The target was a bacterial DUF6985 domain-containing protein.

Target sequence: MQALIQNVSSEGDWPLQGEAFLVLFDRYIPFAVEDAAHVDYVEKCVEYFNSLNHLIIDTLYQSCIRYCNDFLEMTGETPKQFSSPREVLNLISPSMLIIPNEEILGEPVVHMELNCAWEPEHGMEWVIRGTSVLYVGGFNGSDPWGEYLEKTSWNYA

Starting minibinder sequence: PSKPAKKALKKLRKLKKEAGNEYQVRSMIYRVKRLIKEGETEFLVSYAERLLKRVPKGGIVWNWIQQIYNILVEFKKEQ

Co-folded model of the target and the binder:
């Protein structure tokens, strides 16, 4: 059994940084803490991500596909076809799991920066909380504790 | 990092400190600093331009992103 997190350090550009094992990607991905979050909260957020059910994961896949194909259409390229939604992961590379302050005690969130093959300039951002995929789109620095009451045209969630 | 990159990174660090509790702005500065450090700089100005279109013009976040944009324009000119 691999450790959930490893190589934790306070010596870098972040108050706390390290690597977290993300089951979806089957590898360790960098994480960074913005301020005063404890290692326990990092672990809560990673465990939350690794326990996401298939409905939420399928919503992520479909949202990523919509982002991909909307971008391709806007640039005049042919939309991509996927034999299964999971195949979109072949075009995606997670870059950083960003850990915000724990604004609600005991409640984990996912704020992730990703690279994607179709949009090198904006990349991709995931925000997941509770039972909802709140944001999928270009990286805008979205607040994982924010309200997502109205969907903008650049949110593909 | 190059001399222009070091200058831009210093300005971005100062700006992040000034932005304080604006999580969106801090997250944007993080990404921009990371891209500069990695040498992935070709599209940084156009990226900031698109971000300016996605927030309310003249608002608090818009004004911070405008300052990020200005730093990136200077960085591009000095490369």
């Amino acid at each position: 059994m691999q450790a959930l997190i490893q190589n934790v350090s306070s010596e870098g550009d972040w108050p706390l940084q390290g690597e977290a094992f993300l089951v979806l990607f089957d590898r360790y991905i960098p994480f960074a803490v913005e301020d005063a979050a404890h290692v326990d909260y990092v672990e809560k957020c990673v465990e939350y991500f690794n326990s996401l059910n298939h409905l939420i994961i399928d919503t992520l896949y479909q949202s990523c596909i919509r982002y991909c194909n909307d971008f391709l259409e806007m640039t005049g390229e042919t939309p991509k076809q996927f034999s299964s939604p999971r195949e979109v992961l072949n075009l995606i590379s997670p870059s950083m799991l960003i850990i915000p302050n724990e604004e609600i005690l005991g409640e984990p969130v996912v704020h992730m920066e990703l690279n994607c093959a179709w949009e090198p300039e904006h990349g991709m951002e995931w925000v997941i909380r509770g039972t909802s995929v709140l944001y999928v789109g270009g990286f805008n620095g979205s607040d994982p504790w924010g309200e997502y009451l109205e969907k903008t045209s650049w949110n593909y969630a | 990092p190059s001399k222009p990159a070091k200058k831009a990174l210093k300005k971005l660090r100062k700006l992040k400190k000034e932005a304080g509790n604006e999580y969106q702005v801090r997250s944007m500065i993080y990404r921009v600093k990371r891209l500069i450090k990695e040498g992935e700089t070709e599209f940084l100005v156009s990226y900031a331009e698109r971000l300016l279109k996605r927030v309310p013009k003249g608002g608090i976040v818009w004004n911070w992103i405008q300052q990020i944009y200005n730093i990136l324009v200077e960085f591009k000119k000095e490369q």

All structures and binding outcomes described here were computed rather than measured.

The binder was first changed by R54L, and what followed for predicted binding was impairment. On binder helix 3, leucine lay against target W154 as arginine had, while binder M28 lost touch with target F139. These small shifts left the cause unclear, and the starting design remained the running best.

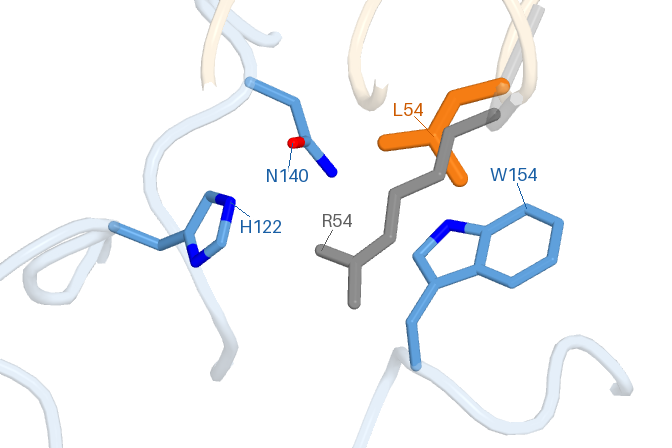
R54L is shown near target H122, N140 and W154, with the old side chain gray, the new one orange and target residues blue. Only one of the repeated predictions is pictured each time, with dashes for its possible hydrogen bonds; the discussion ignores those that don't recur across predictions.

Predicted affinity after R31W and R50L stood far below that of the running best. The binder's two arginines had formed salt bridges, R31 with target E113 and R50 with target E119. The mutant could not be placed reliably on the target, possibly because it lacked one or both charge pairs.

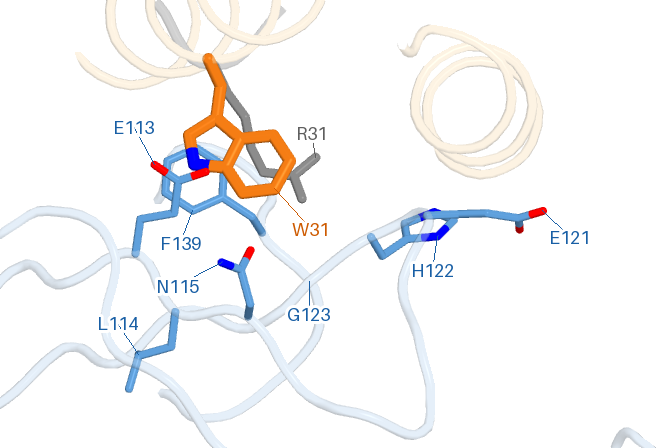
R31W is laid onto the earlier design's pose near target E113, E121 and F139.

Benchmarked against the running best, the S27I mutant ranked far higher for predicted binding. On binder helix 2, serine had reached only target F139 and G141; isoleucine also met W14, E34 and I98. The larger, nonpolar side chain probably filled a mostly hydrophobic hollow that serine had left open. S27I was carried forward.

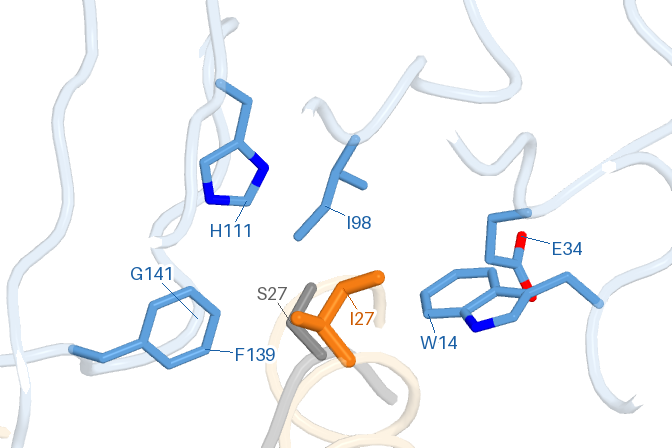
S27I is shown among target W14, E34, I98, F139 and G141.

When M28I and R50W were applied, modelled binding went up. Binder I28 touched only target N140, giving up methionine's contacts with F139 and G141. Binder W50 lost arginine's salt bridge to target E119 and hydrogen bond to H122, but spread across H122, G138, F139 and N140. Broad ring packing may have outweighed the losses, though the edits' shares were not separated. Both were kept.

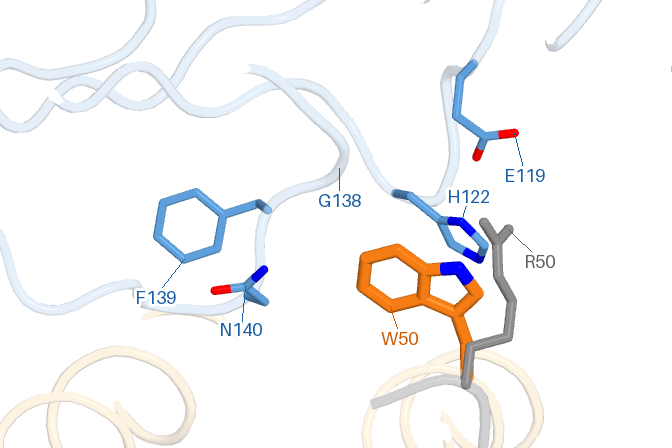
R50W is shown beside target E119, H122, F139 and N140.

With the binder carrying R31S and W50Q, its expected affinity fell sharply. No dependable bound structure emerged. Serine could not reproduce the salt bridge from binder R31 to target E113, and glutamine lacked the ring that had covered target G138 through N140, so either loss could have mattered. Neither edit was kept.

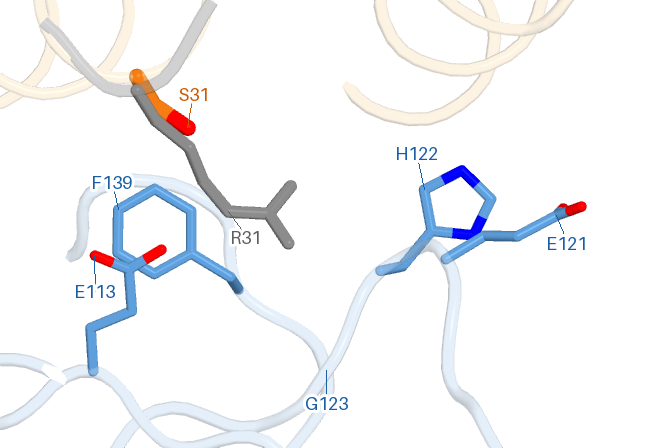
R31S is shown near target E113, E121 and F139.

The next mutant combined Q24M and I27W, and the predicted outcome was a steep decline. On binder helix 2, methionine gave up glutamine's hydrogen bond to the backbone of target N140. Binder W27 still met target W14, E34, I98 and F139, but no longer H111 or G141. The missing bond, an oversized ring or both may have been responsible.

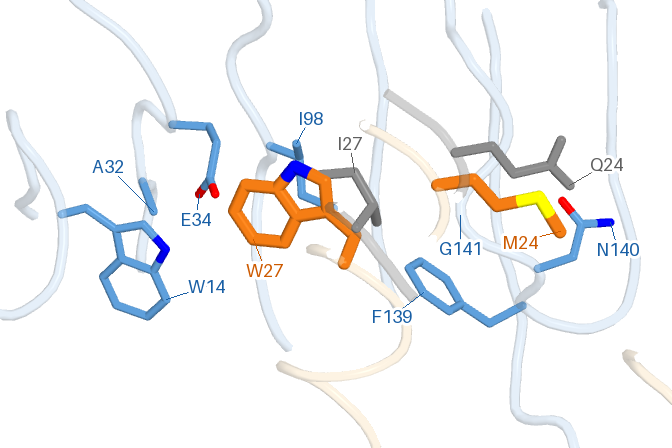
I27W and Q24M are shown with target W14, I98, F139, N140 and G141.

Computed affinity after I27N and R54K stood below that of the running best. Binder N27 gained a hydrogen bond to the backbone of target G141 but lost W14, E34 and H111, while binder K54 retained target W154 and added N140. A polar group plausibly suited the hollow less well than isoleucine, although the lysine's part was unresolved.

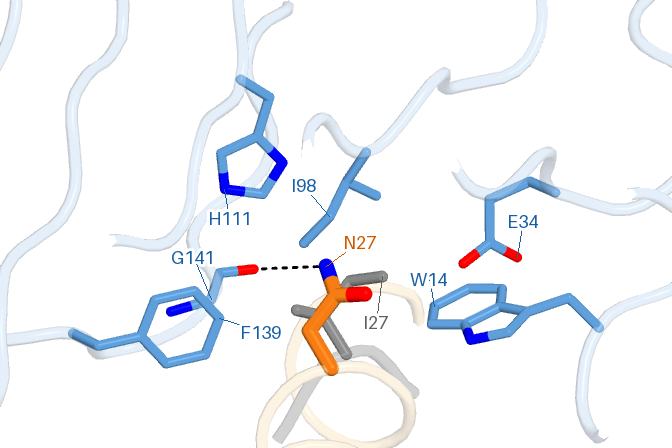
I27N is shown among target W14, I98, F139 and G141.

Set against the running best, the mutant with Q24L and I27L ranked far lower for predicted binding. Binder L24 lacked the hydrogen bond to the target N140 backbone. Binder L27 held target W14, I98 and F139 but let go of E34, H111 and G141. Leucine matches isoleucine in size but branches differently, so shape may have counted alongside the lost bond.

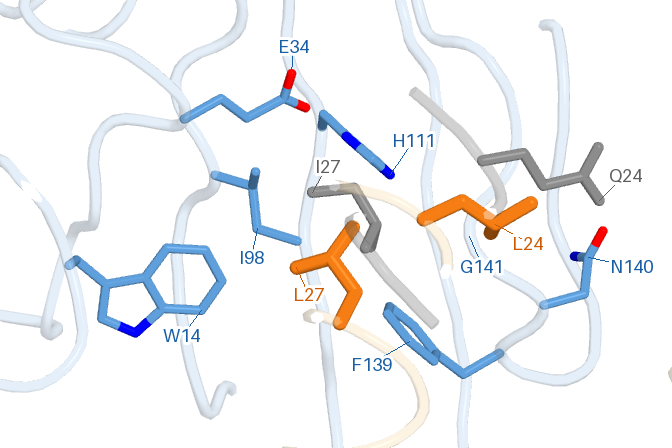
I27L and Q24L are shown with target W14, H111, F139, N140 and G141.

When R54Y was applied, modelled binding stayed about flat. Tyrosine kept the contact with target W154 and added Y135 and N140, while binder R31 lost its hydrogen bond to the target E121 backbone. Touching more of the target brought no clear benefit here, and the edit was set aside.

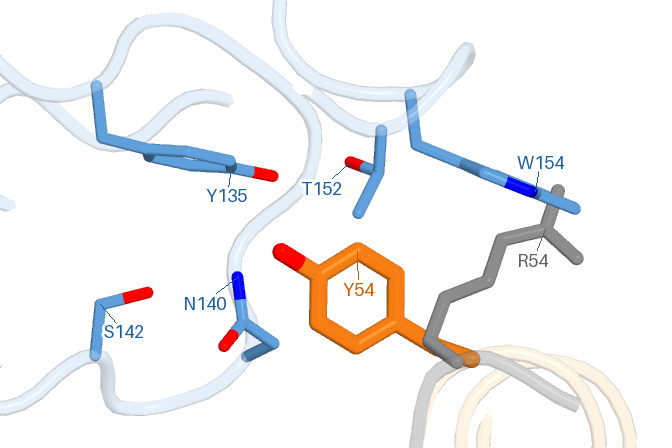
R54Y is shown beside target Y135, N140 and W154.

With the binder carrying R31K and F43Y, its predicted affinity held roughly steady. Lysine preserved the salt bridge to target E113 and the contact with F139, though not the hydrogen bond to the E121 backbone. In a binder loop, Y43 rested on target E121 as phenylalanine had. Positive charge thus seemed the main need at binder position 31. Neither edit was adopted.

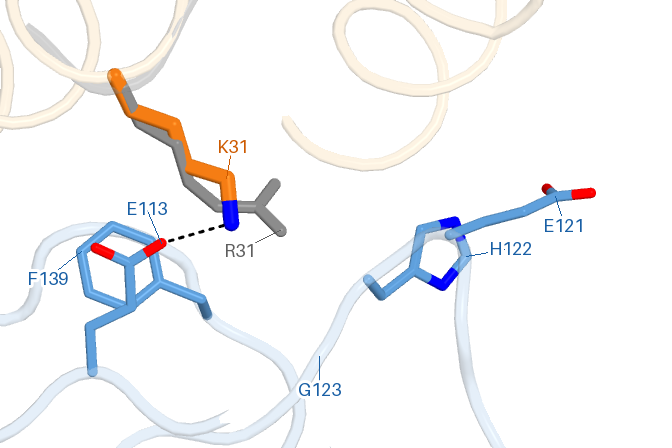
R31K is shown near target E113, E121 and F139.

The edit Y30R was made on binder helix 2, and the computed outcome was essentially no change. Arginine stayed against target W14, adding a salt bridge to E34 and a hydrogen bond to the D13 backbone. The cost of stripping water from charged groups may have offset these bonds. Tyrosine was retained.

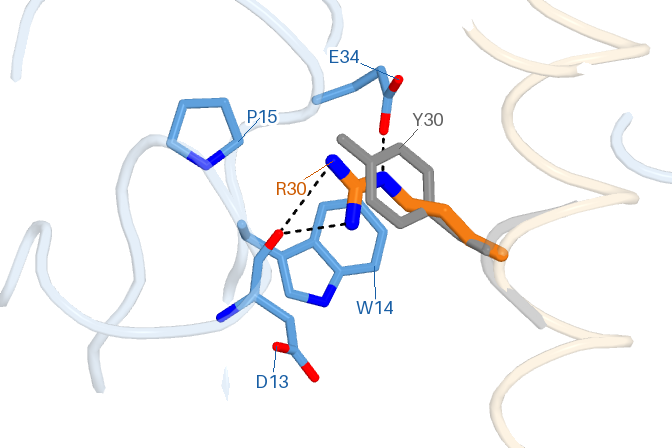
Y30R is shown beside target D13, W14 and E34.

The binder was changed by K33R and R54L, and what followed for predicted binding was enhancement. Binder K33, on helix 2, had lacked a stable partner, whereas arginine formed a salt bridge with target D13. Binder L54 touched target N140 as well as W154. Since R54L alone had fared worse, the new bridge was a plausible cause, but the binder had changed in the meantime, leaving the credit uncertain. Both edits joined the running best.

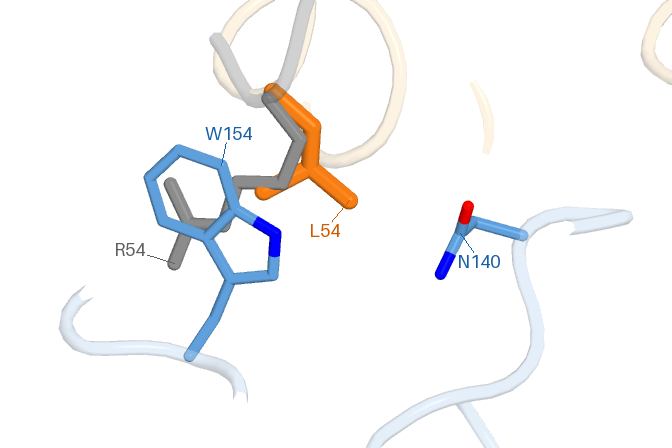
R54L is shown beside target N140 and W154.

Expected affinity after R26K and F43Y stood about level with that of the running best. On binder helix 2, lysine took over arginine's salt bridge to target E34. Binder Y43 stayed against target E121, which gained a hydrogen bond from binder S46. Both edits largely conserved the existing chemistry, and neither was kept.

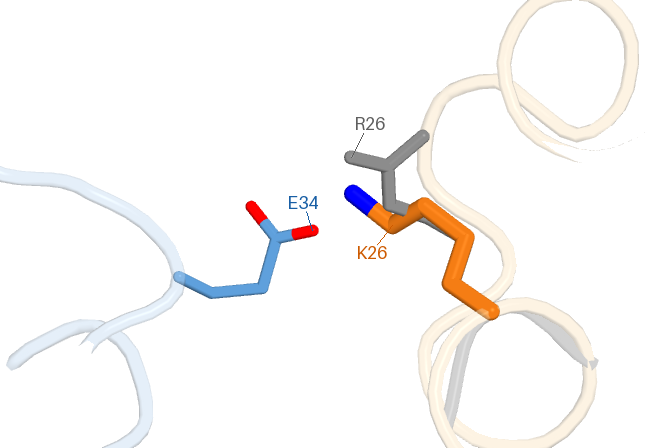
R26K is shown with target E34.

Compared with the running best, the Q24L mutant ranked far lower for predicted binding. Glutamine had made hydrogen bonds to both the backbone and side chain of target N140; leucine retained only the contact with target G141. This lone edit suggested that the amide was important, and that its removal could have accounted for much of the decline in the earlier pairs involving binder Q24.

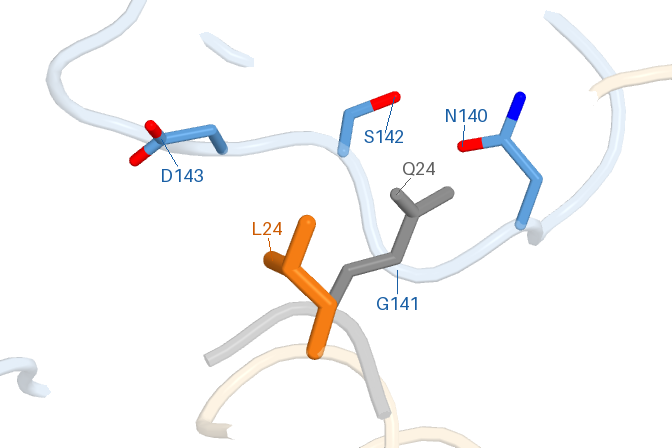
Q24L is shown near target N140 and G141.

When R31E was applied, modelled binding went down steeply, and no trustworthy arrangement of the complex was found. Arginine had paired with target E113 and bonded to the E121 backbone. Glutamate reversed the charge and was probably repelled by this acidic patch, so arginine stayed.

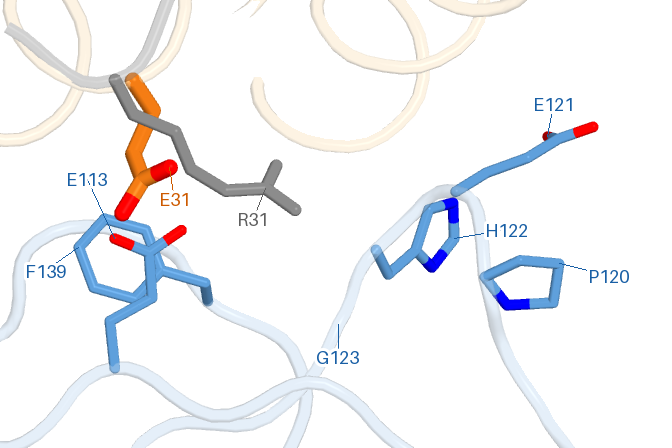
R31E is laid onto the earlier design's pose near target E113, E121 and F139.

With the binder carrying Y30W, its computed affinity held about steady. Tryptophan reached beyond target W14 to M96 and E113, while binder R31 lost its packing against E113. The larger ring may simply have traded one contact for another, and it was not carried forward.

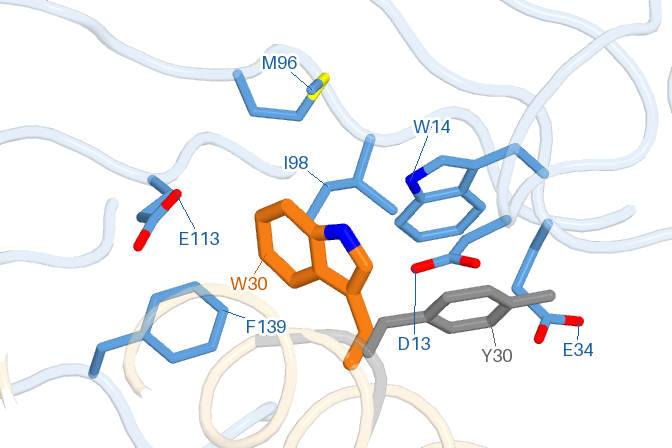
Y30W is shown among target W14, M96 and E113.

The edit W50T was made, and the predicted outcome was a decline. Threonine touched only target H122, leaving G138, F139 and N140, and binder Q24 and L54 each lost an interaction with target N140. This supported the idea that the broad ring supplied useful packing and perhaps steadied its neighbours. Tryptophan was retained.

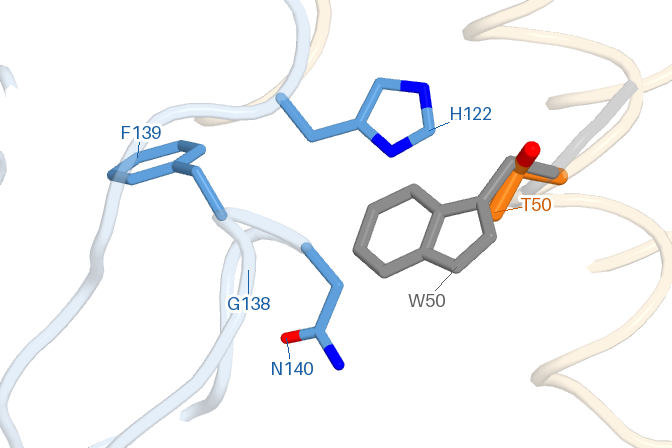
W50T is shown beside target H122, G138, F139 and N140.

The binder was changed by R26K alone, with little net effect on predicted binding. Lysine again matched arginine's salt bridge to target E34, suggesting that either positive side chain served. The running best was unchanged.

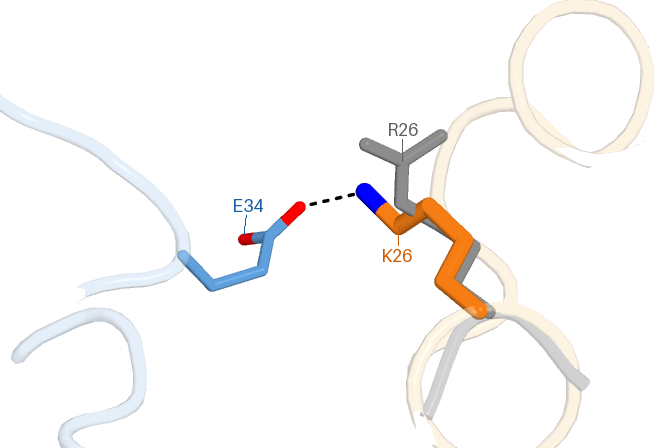
R26K is shown next to target E34.

The best design overall carried S27I, M28I, K33R, R50W and R54L. It ranked far above the start for predicted binding, and its interface was modelled with confidence.

Final sequence: PSKPAKKALKKLRKLKKEAGNEYQVRIIIYRVRRLIKEGETEFLVSYAEWLLKLVPKGGIVWNWIQQIYNILVEFKKEQ

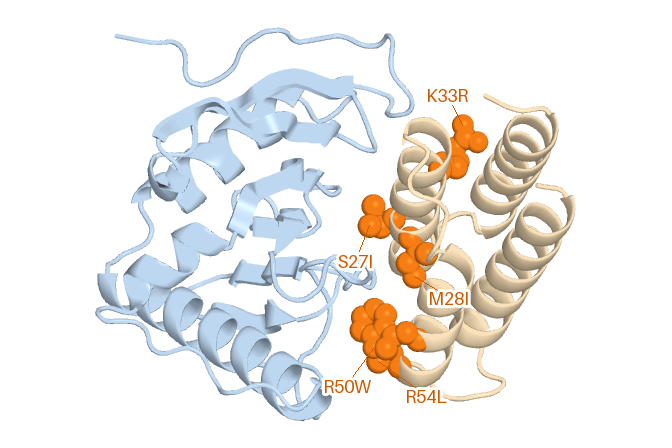
The whole final complex is shown with the target pale blue, the binder pale orange and the side chains that differ from the start as orange spheres.

Against this target, the predictions favored a binder whose helix 2 combined nonpolar packing with well-placed polar groups. They preferred isoleucine at binder position 27, among target W14, I98 and F139; glutamine at 24, hydrogen bonding to target N140; and a positive side chain at 31, paired with target E113. On helix 3 they favored a broad aromatic ring at 50, spanning target H122 and the G138 to N140 loop. Binder I28, R33 and L54 were favored only as members of pairs, while binder Y23 and Y47 made hydrogen bonds to the target but were never varied.

There was more freedom at binder position 26, which accepted either arginine or lysine, at 30, which accepted tyrosine, tryptophan or arginine, and at 43, which accepted phenylalanine or tyrosine. The predictions argued against a nonpolar residue at 24, a small polar one at 27, a small one at 50, and removing or reversing the charge at 31. Added contacts alone were no assurance of better predicted binding.